Shaping a nanobody against a MaoC-like dehydratase domain

The target was a protein from a Rhodobiaceae bacterium that contains an N-terminal MaoC-like dehydratase domain. The site spanned helices, loops and neighboring strands, mixing hydrophobic side chains with polar groups.

The target sequence was: MLNLNAINYEFPGDSFIIDKKTNELVSLSTGKQTSINIDNNDSHQIFSLIAMSHSGISLDELFKLLDFDVSKGPMLGQCDISFNSKIMLNQKYDVKGRIISLDHKKSKKIGDIDIVKFVVEIILEKEKIVSAEYTLILPC

The starting binder, a nanobody of 116 residues, was: QVQLVESGGGLVQPGGRLRLSCAASGFTSIPDATQWYRQSPGTERELVAAITKNGFPFDYGDSVKGRFTISRDNAKTTVYLEMNSLKPEDTATYYCSAFHKVTFYWGRGTQVTVSS

Structure prediction before any mutation:
């Protein structure tokens, strides 16, 4: 039985800023150097991905929080990701995440499963920049 | 010394599937992200999937959404790309990459060819 107290658990989160020097080092590492964008403050696309890791909790830690026995074979179901805008240089972003819902489903064929949804969001001044919603399917 | 070794590429018919593997060694900690890129001759490398050190996966590009799935083993040393419903336009060299701190590390690539 999953830990029902995990409903609405807020992840520790973090904040980040991408400076120009860091972005240039990353761009050189990929071999993509030629940009004609004179006023372009956009960061390399990898930083949207790296920012999501600042949620403060790993998937393994999430299973522990849920009191889920990983030997039962967790499955990551649906992932819905929205990219509303690019991450800009020299702006402070917050990363937040939370468990949205925990639902129990009964199945005569495969036994009971729990469905857990959680979200991780990159936020600038209360606006969602990137939002990822994950669905976990956890056999009981 | 960091090393990324891809395997699992090959020739497959349209509609087929392949599983690519990327074995990582020489890292002192789990990379910040591990990714699959692909490149056809005359094009730039294209990010197709990534997984963060936290274990959260992403698929990139409208052309691969819903068809490619990235995963990682329990030891977190091998990253997989499961490619389903393969199309001729998926023909490319597939590169495993790890991003750690501010540096990309690259494997040598594995060829995937989708042809009748």
């Amino acid at each position: 039985m999953l830990n029902l107290n995990a409903i609405n658990y807020e992840f520790p989160g973090d904040s980040f800023i991408i400076d120009k020097k860091t972005n240039e080092l990353v761009s050189l590492s990929t071999g993509k150097q030629t940009s004609i964008n004179i006023d372009n403050n956009d960061s390399h696309q990898i930083f949207s991905l790296i920012a999501m890791s600042h949620s403060g909790i790993s998937l393994d830690e999430l299973f522990k929080l849920l009191d889920f026995d990983v030997s039962k074979g967790p499955m990551l179901g649906q992932c819905d990701i929205s990219f509303n805008s690019k991450i800009m240089l020299n702006q402070k972003y917050d990363v937040k995440g939370r468990i949205i819902s925990l639902d129990h489903k009964k199945s005569k064929k495969i036994g009971d499963i729990d469905i857990v949804k959680f979200v991780v969001e990159i936020i600038l001044e209360k606006e969602k920049i990137v939002s990822a919603e994950y669905t976990l399917i956890l056999p009981c | 010394q960091v090393q990324l070794v891809e395997s699992g590429g090959g020739l497959v018919q349209p509609g087929g599937r392949l599983r690519l593997s990327c074995a990582a060694s020489g890292f002192t900690s789990i990379p910040d992200a591990t990714q699959w890129y692909r490149q056809s001759p005359g094009t730039e490398r294209e990010l197709v999937a990534a997984i963060t050190k936290n274990g959260f996966p992403f698929d990139y590009g409208d052309s691969v959404k819903g068809r490619f799935t990235i995963s990682r083993d329990n030891a977190k040393t091998t990253v997989y790309l499961e490619m389903n419903s393969l199309k001729p336009e998926d023909t490319a060299t597939y590169y495993c990459s790890a991003f750690h701190k501010v540096t990309f590390y690259w494997g040598r690539g594995t060829q995937v060819t989708v042809s009748s």

All structures were models, and all binding outcomes were predictions drawn from them rather than measurements. Numbering ran sequentially along each chain, with no antibody scheme. Each candidate was built on the best design so far, the baseline, and compared with it.

We began with Phe104Asp in the binder's CDR3, whose predicted affinity came out far behind the baseline. The phenylalanine had rested against target Val26, Ser29, Thr30, His44 and Ile46, while the variant could not be placed reliably. A carboxylate probably suited this partly hydrophobic patch poorly.

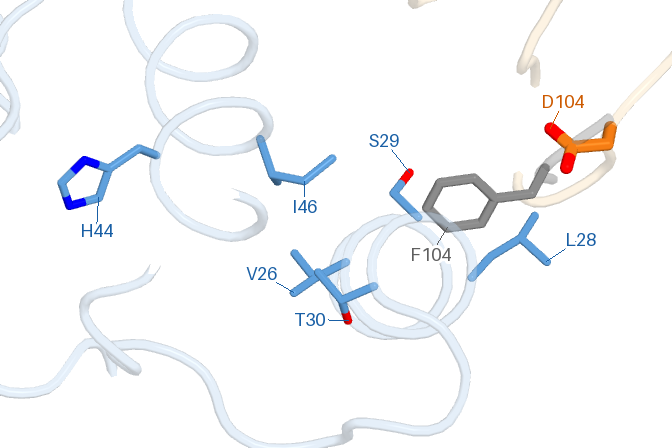
Phe104Asp is shown with the old side chain gray, the new one orange, and target residues including Val26, His44 and Ile46 blue. Throughout, dashed lines are the polar contacts of just the one model drawn; some don't hold up in repeat predictions, and the text doesn't count them.

With Asn54Ala/Phe56Tyr/Pro57Ile in CDR2, the modeled grip was far looser, and no convincing complex emerged. Asn54 had hydrogen-bonded to target Ser53, Ser55, Ile57 and Leu59, while Phe56 and Pro57 had both met target Tyr134. Alanine cannot make side-chain hydrogen bonds, but no replacement could be blamed alone.

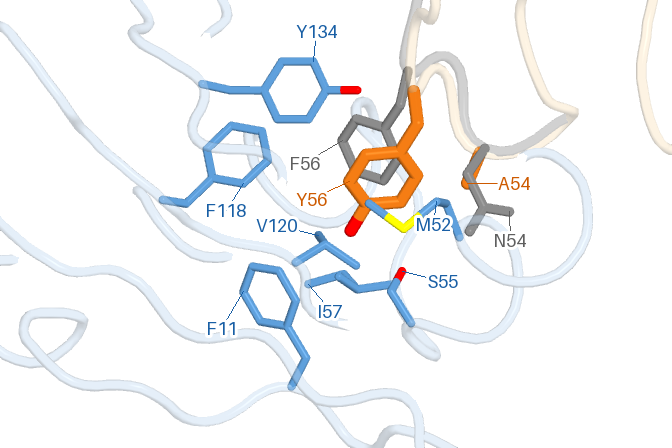
Asn54Ala and Phe56Tyr are overlaid on the earlier pose near target Ser55, Ile57 and Tyr134.

The binder with Asp32Arg in CDR1 was expected to bind far less avidly. The aspartate had only grazed target Ile50, so its contacts did not explain why the arginine candidate lacked a dependable pose.

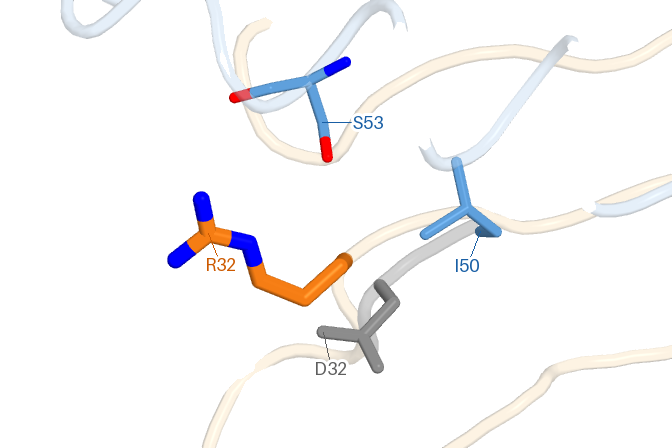
Asp32Arg is overlaid on the earlier pose beside target Ile50 and Ser53.

The predicted outcome of Phe99Tyr in CDR3 was no real change in binding, so the baseline stood. The ring kept target Val26 and Ile50 but left Ile46. Elsewhere, a new salt bridge from binder Lys65 to target Asp80 may have offset contacts lost by binder Phe104.

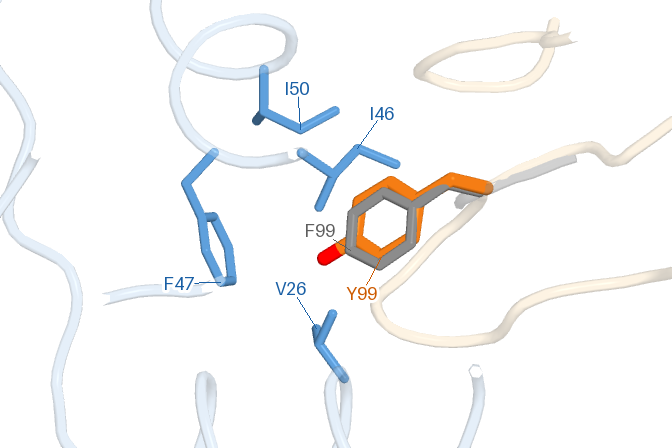
Phe99Tyr appears with target Val26, Ile46 and Ile50.

For computed engagement of the target, Thr52Asp in CDR2 was a large loss. Threonine had leaned on target Leu49, and aspartate left the binder's placement uncertain, plausibly because burying a charge against leucine is costly.

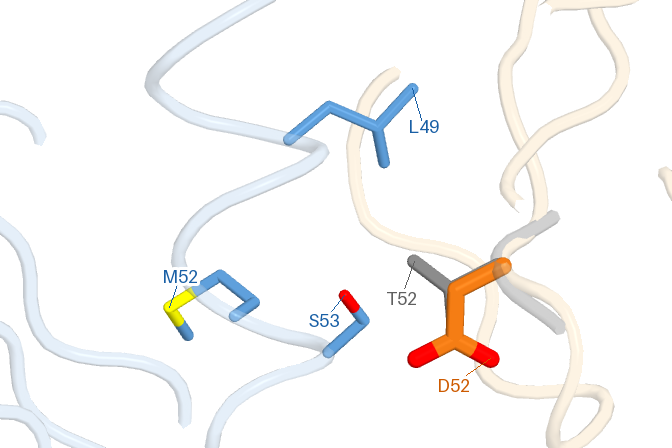
Thr52Asp is overlaid on the earlier pose near target Leu49, Met52 and Ser53.

With Gln35Arg in CDR1, predicted binding weakened sharply. Glutamine had just brushed target Ile46 and Leu49, and arginine gave no trustworthy arrangement. There may have been little room for a longer, charged side chain.

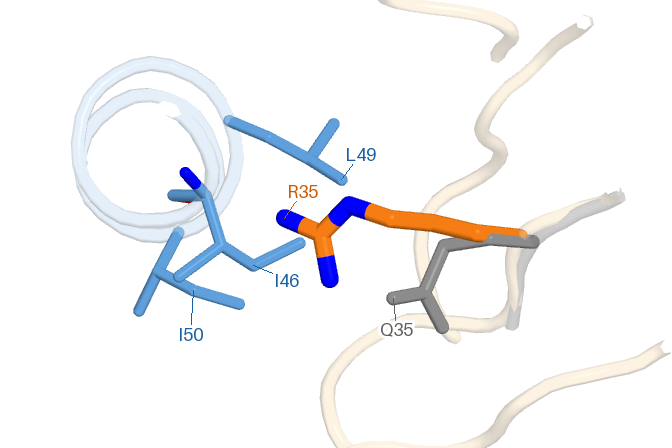
Gln35Arg is overlaid on the earlier pose near target Ile46, Leu49 and Ile50.

The computed affinity of Asn54Trp came out far behind the baseline, with no reliable pose. A bulky indole presumably could not reproduce the small amide's hydrogen bonds to the target's backbone and Ser55.

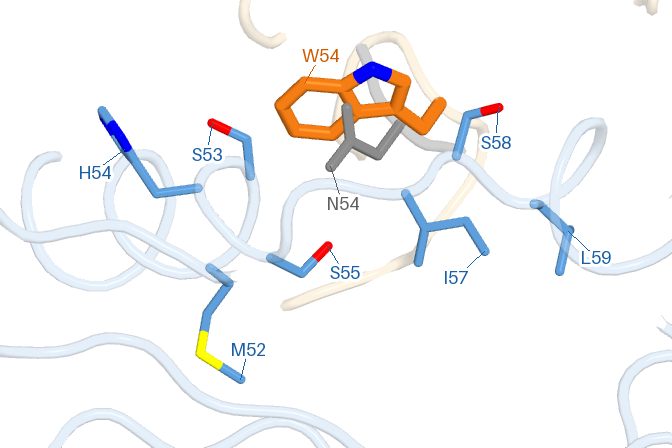
Asn54Trp is overlaid on the earlier pose near target Ser53, Ser55 and Ile57.

The Phe104Val candidate's modeled grip was far tighter than before, and it became the baseline. The binder shifted, and valine met target Leu25 in place of the ring's old partners. Binder Leu47 reached target Gln45, binder Thr52 reached target Met52, and binder Asn54 moved a hydrogen bond from the backbone of target Ser53 to that of Met52. The gain may have come from this wider reseating.

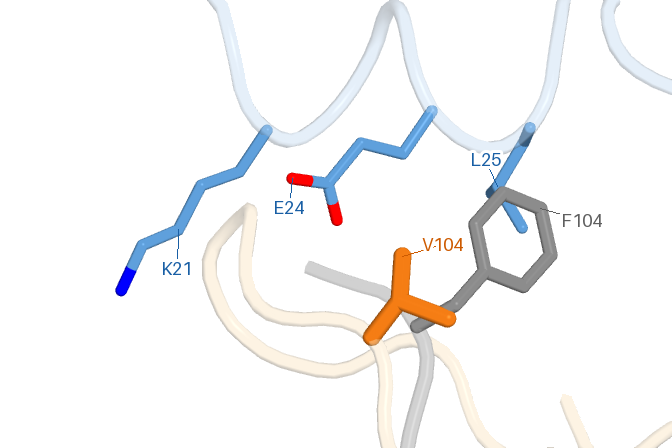
Phe104Val appears near target Lys21, Glu24 and Leu25, with the old binder overlaid on the new pose.

The binder with Asn54Asp was expected to bind far less avidly, and its position was unresolved. The asparagine had bonded to target Ser55 and the backbone of Met52 and Ile57. Aspartate is similar in size but charged and lacks the amide's hydrogen donor, which suggested that shape alone was insufficient.

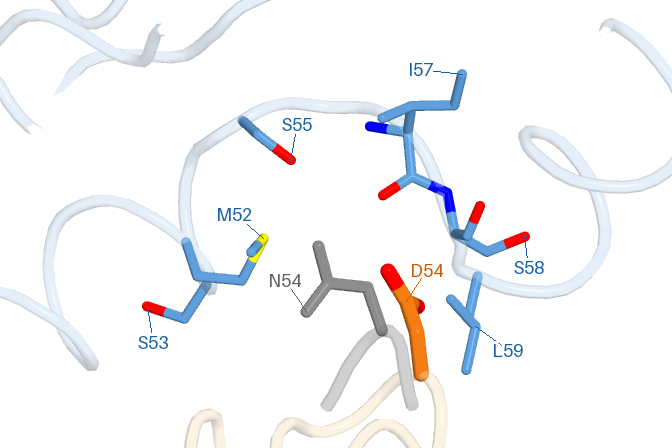
Asn54Asp is overlaid on the earlier pose near target Met52, Ser55 and Ile57.

The outcome of Phe99Leu/Lys101Arg/Val104Phe in CDR3 was a predicted gain in binding, and all three were carried forward. As the pose shifted, position 99 traded target Leu25 for Ile50, and Arg101 grazed target Ile17 where lysine had lacked a steady partner. The restored Phe104 met target Leu28 and Ile46 instead of valine's Leu25. Their contributions could not be separated.

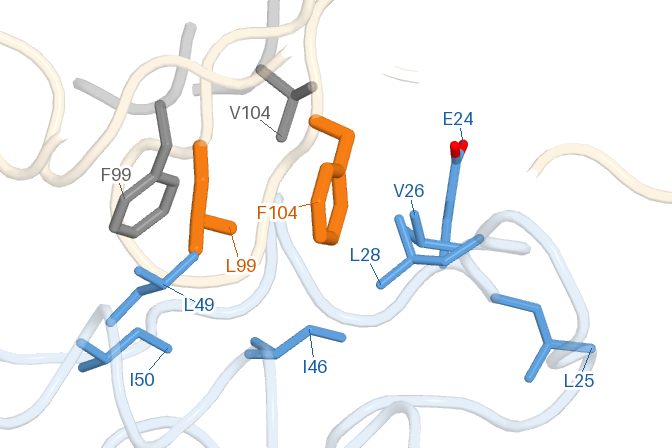
Val104Phe and Phe99Leu appear with target Leu25, Leu28, Ile46 and Ile50.

For modeled engagement, Val102Gly in CDR3 was an improvement, and it joined the baseline. Valine had pressed against target Ile18 and Thr22, which glycine only skimmed. The binder moved again: its Arg101 formed a salt bridge with target Asp19, while its Phe104 packed against target Glu24 and its Trp106 hydrogen-bonded to that residue. Glycine's small size and flexibility may have let its neighbors settle.

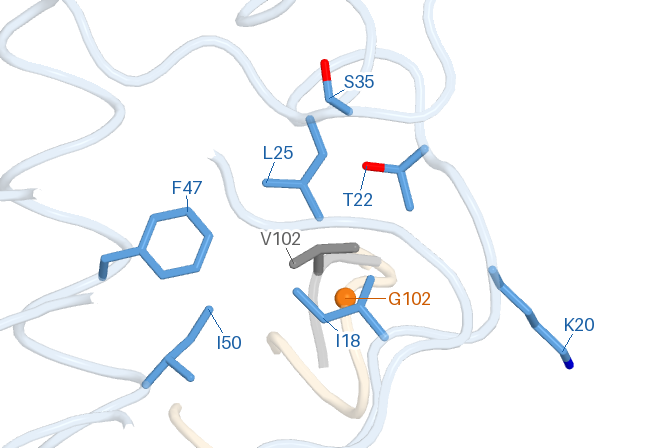
Val102Gly appears with target Ile18, Lys20, Thr22 and Leu25.

With Ala50Phe in CDR2, predicted binding weakened greatly. Alanine's methyl group had sat against target Leu49, and the variant found no convincing fit, probably because the ring was too large.

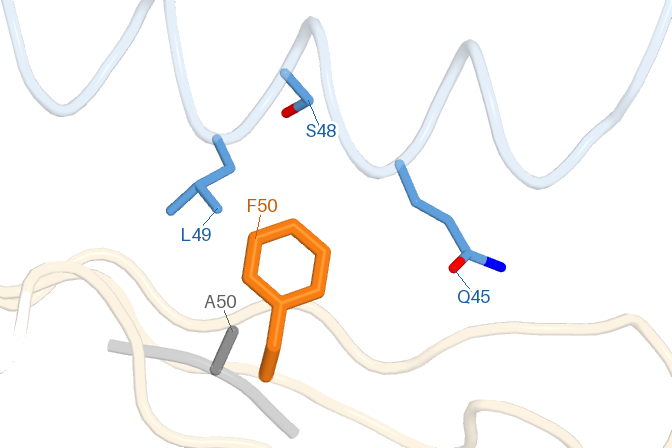
Ala50Phe appears with target Gln45, Ser48 and Leu49.

The predicted affinity of Gly55Leu in CDR2 came out far behind the baseline. Glycine had lightly touched target Leu59, whereas leucine found no lasting partner, and CDR3 lost contacts with target Ile50, Asp19 and Glu24. Perhaps CDR2 needed a backbone shape that glycine adopts more easily.

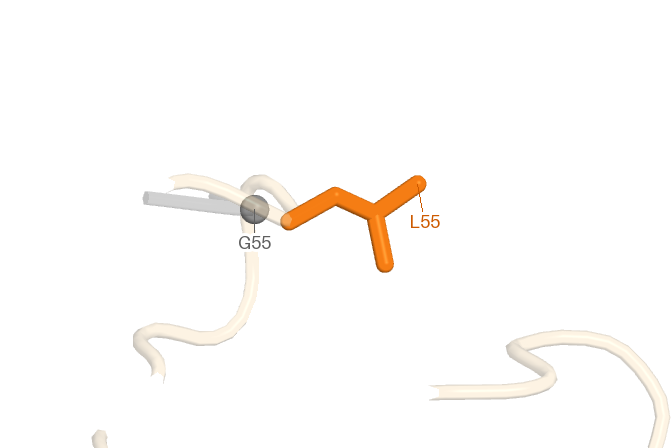
Gly55Leu appears with the old binder overlaid on the new pose and no target residue near enough to draw.

The Asp32Ala candidate's computed grip was looser than before. Both side chains only brushed target Ser53 and His54, although binder Phe104 lost its contact with target Glu24. The local contacts offered no clear explanation.

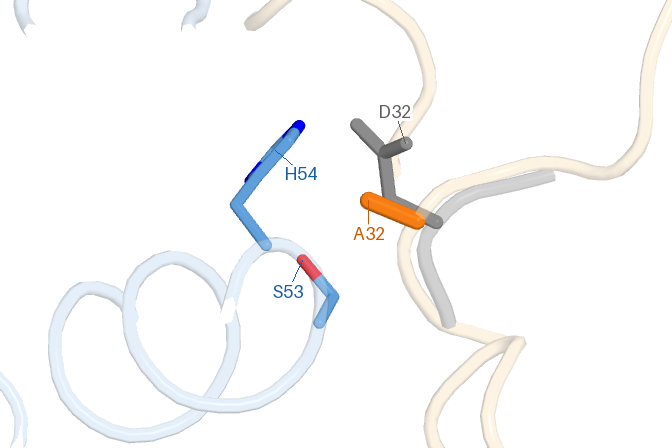
Asp32Ala appears beside target Ser53 and His54.

The binder with Phe56Met was expected to bind far less avidly. Methionine kept target Met52 and Leu59 but exchanged Ser58 and Leu62 for Leu76, and other binder residues lost contacts with target Leu49 and Ser53. A rigid ring probably braced this hydrophobic patch better than a flexible chain.

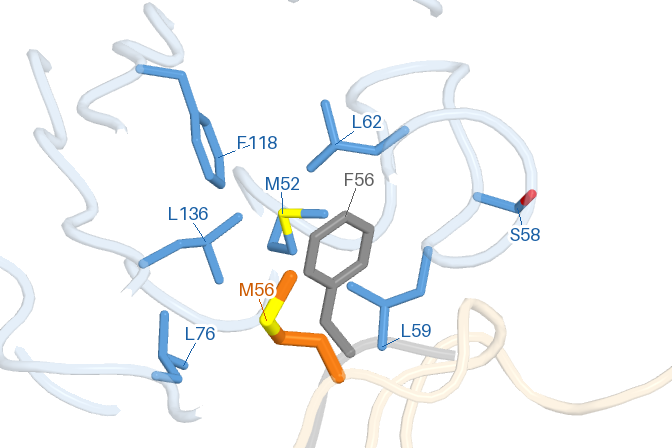
Phe56Met appears with target Met52, Leu59, Leu62 and Leu76.

The predicted outcome of Arg101Glu was no real change in binding, and arginine stayed. The salt bridge to target Asp19 vanished, and glutamate made no consistent contact, suggesting that the bridge had contributed little.

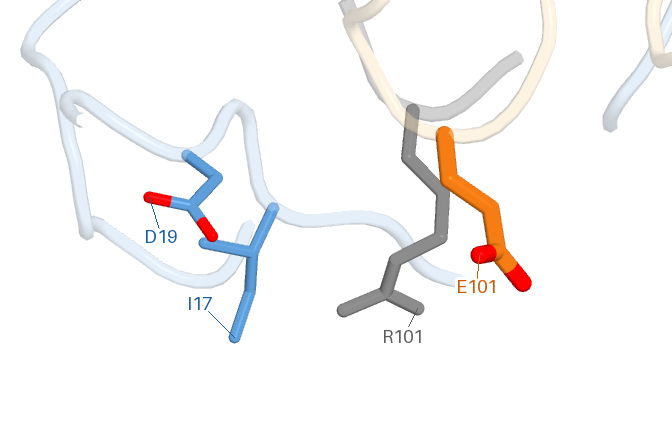
Arg101Glu appears with target Ile17 and Asp19.

For computed engagement, Ala33Leu in CDR1 was a large loss. Leucine still met target Leu49, but the binder shifted, gaining contacts with target Tyr134, Ile81 and Asp60 while losing others with Gln45, Met52 and Ser53. The extra bulk probably forced a poorer seating.

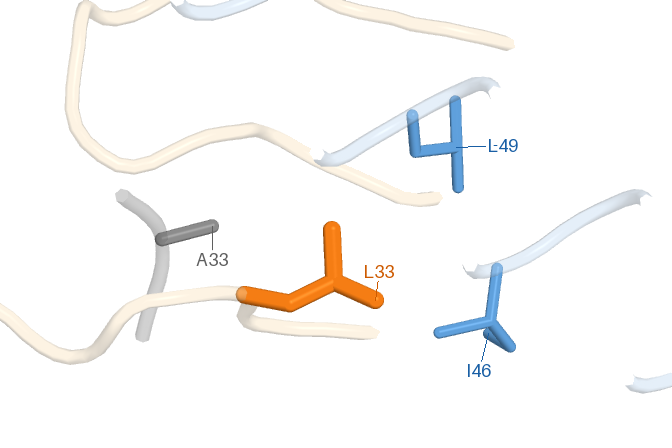
Ala33Leu appears with target Ile46 and Leu49.

With Thr52Ala/Asn54His/Phe58Tyr, predicted binding weakened severely, leaving no credible pose. The replacements altered Thr52's packing surface, Asn54's hydrogen-bonding amide and a ring that had lain against target Leu49, Met52, Leu76 and Tyr134. Any of them could have contributed.

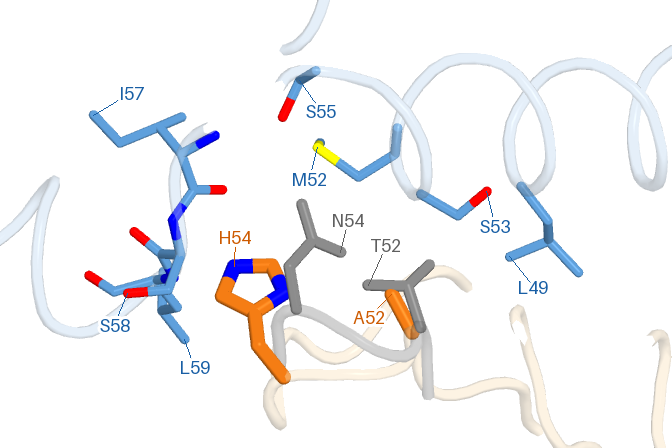
Asn54His and Thr52Ala are overlaid on the earlier pose near target Leu49, Met52 and Ser55.

The best design overall carried Phe99Leu/Lys101Arg/Val102Gly, with position 104 back at phenylalanine. It was predicted to bind far better than the start, and its interface was modeled with confidence.

Its sequence was: QVQLVESGGGLVQPGGRLRLSCAASGFTSIPDATQWYRQSPGTERELVAAITKNGFPFDYGDSVKGRFTISRDNAKTTVYLEMNSLKPEDTATYYCSALHRGTFYWGRGTQVTVSS

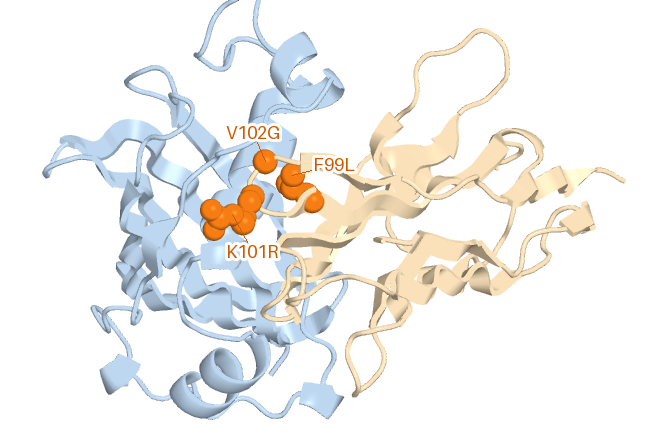
The final complex is shown with the target pale blue, the binder pale orange, and side chains that differ from the start as orange spheres.

The predictions favored a binder anchored through CDR2. There, Asn54 supplied a neutral amide to bond with the target backbone, Gly55 appeared to support the loop's shape, and Phe56 and Phe58 covered the hydrophobic surface around target Met52, Leu59, Leu76 and Tyr134, although Phe58 was never varied alone. Around target Leu49, the models preferred the binder's small, uncharged Ala33, Ala50 and Thr52. They also favored keeping binder Asp32 and Gln35, despite their sparse contacts.

CDR3 offered the room for predicted gains. The favored combination placed Leu99 against target Ile50, glycine at 102, and a hydrophobic side chain at 104 near target Leu25 and Ile46, while the charge at 101 mattered little. The predictions argued against adding bulk or charge beside target Leu49, putting aspartate at binder position 104, or giving up the binder's Asn54, Gly55 or Phe56.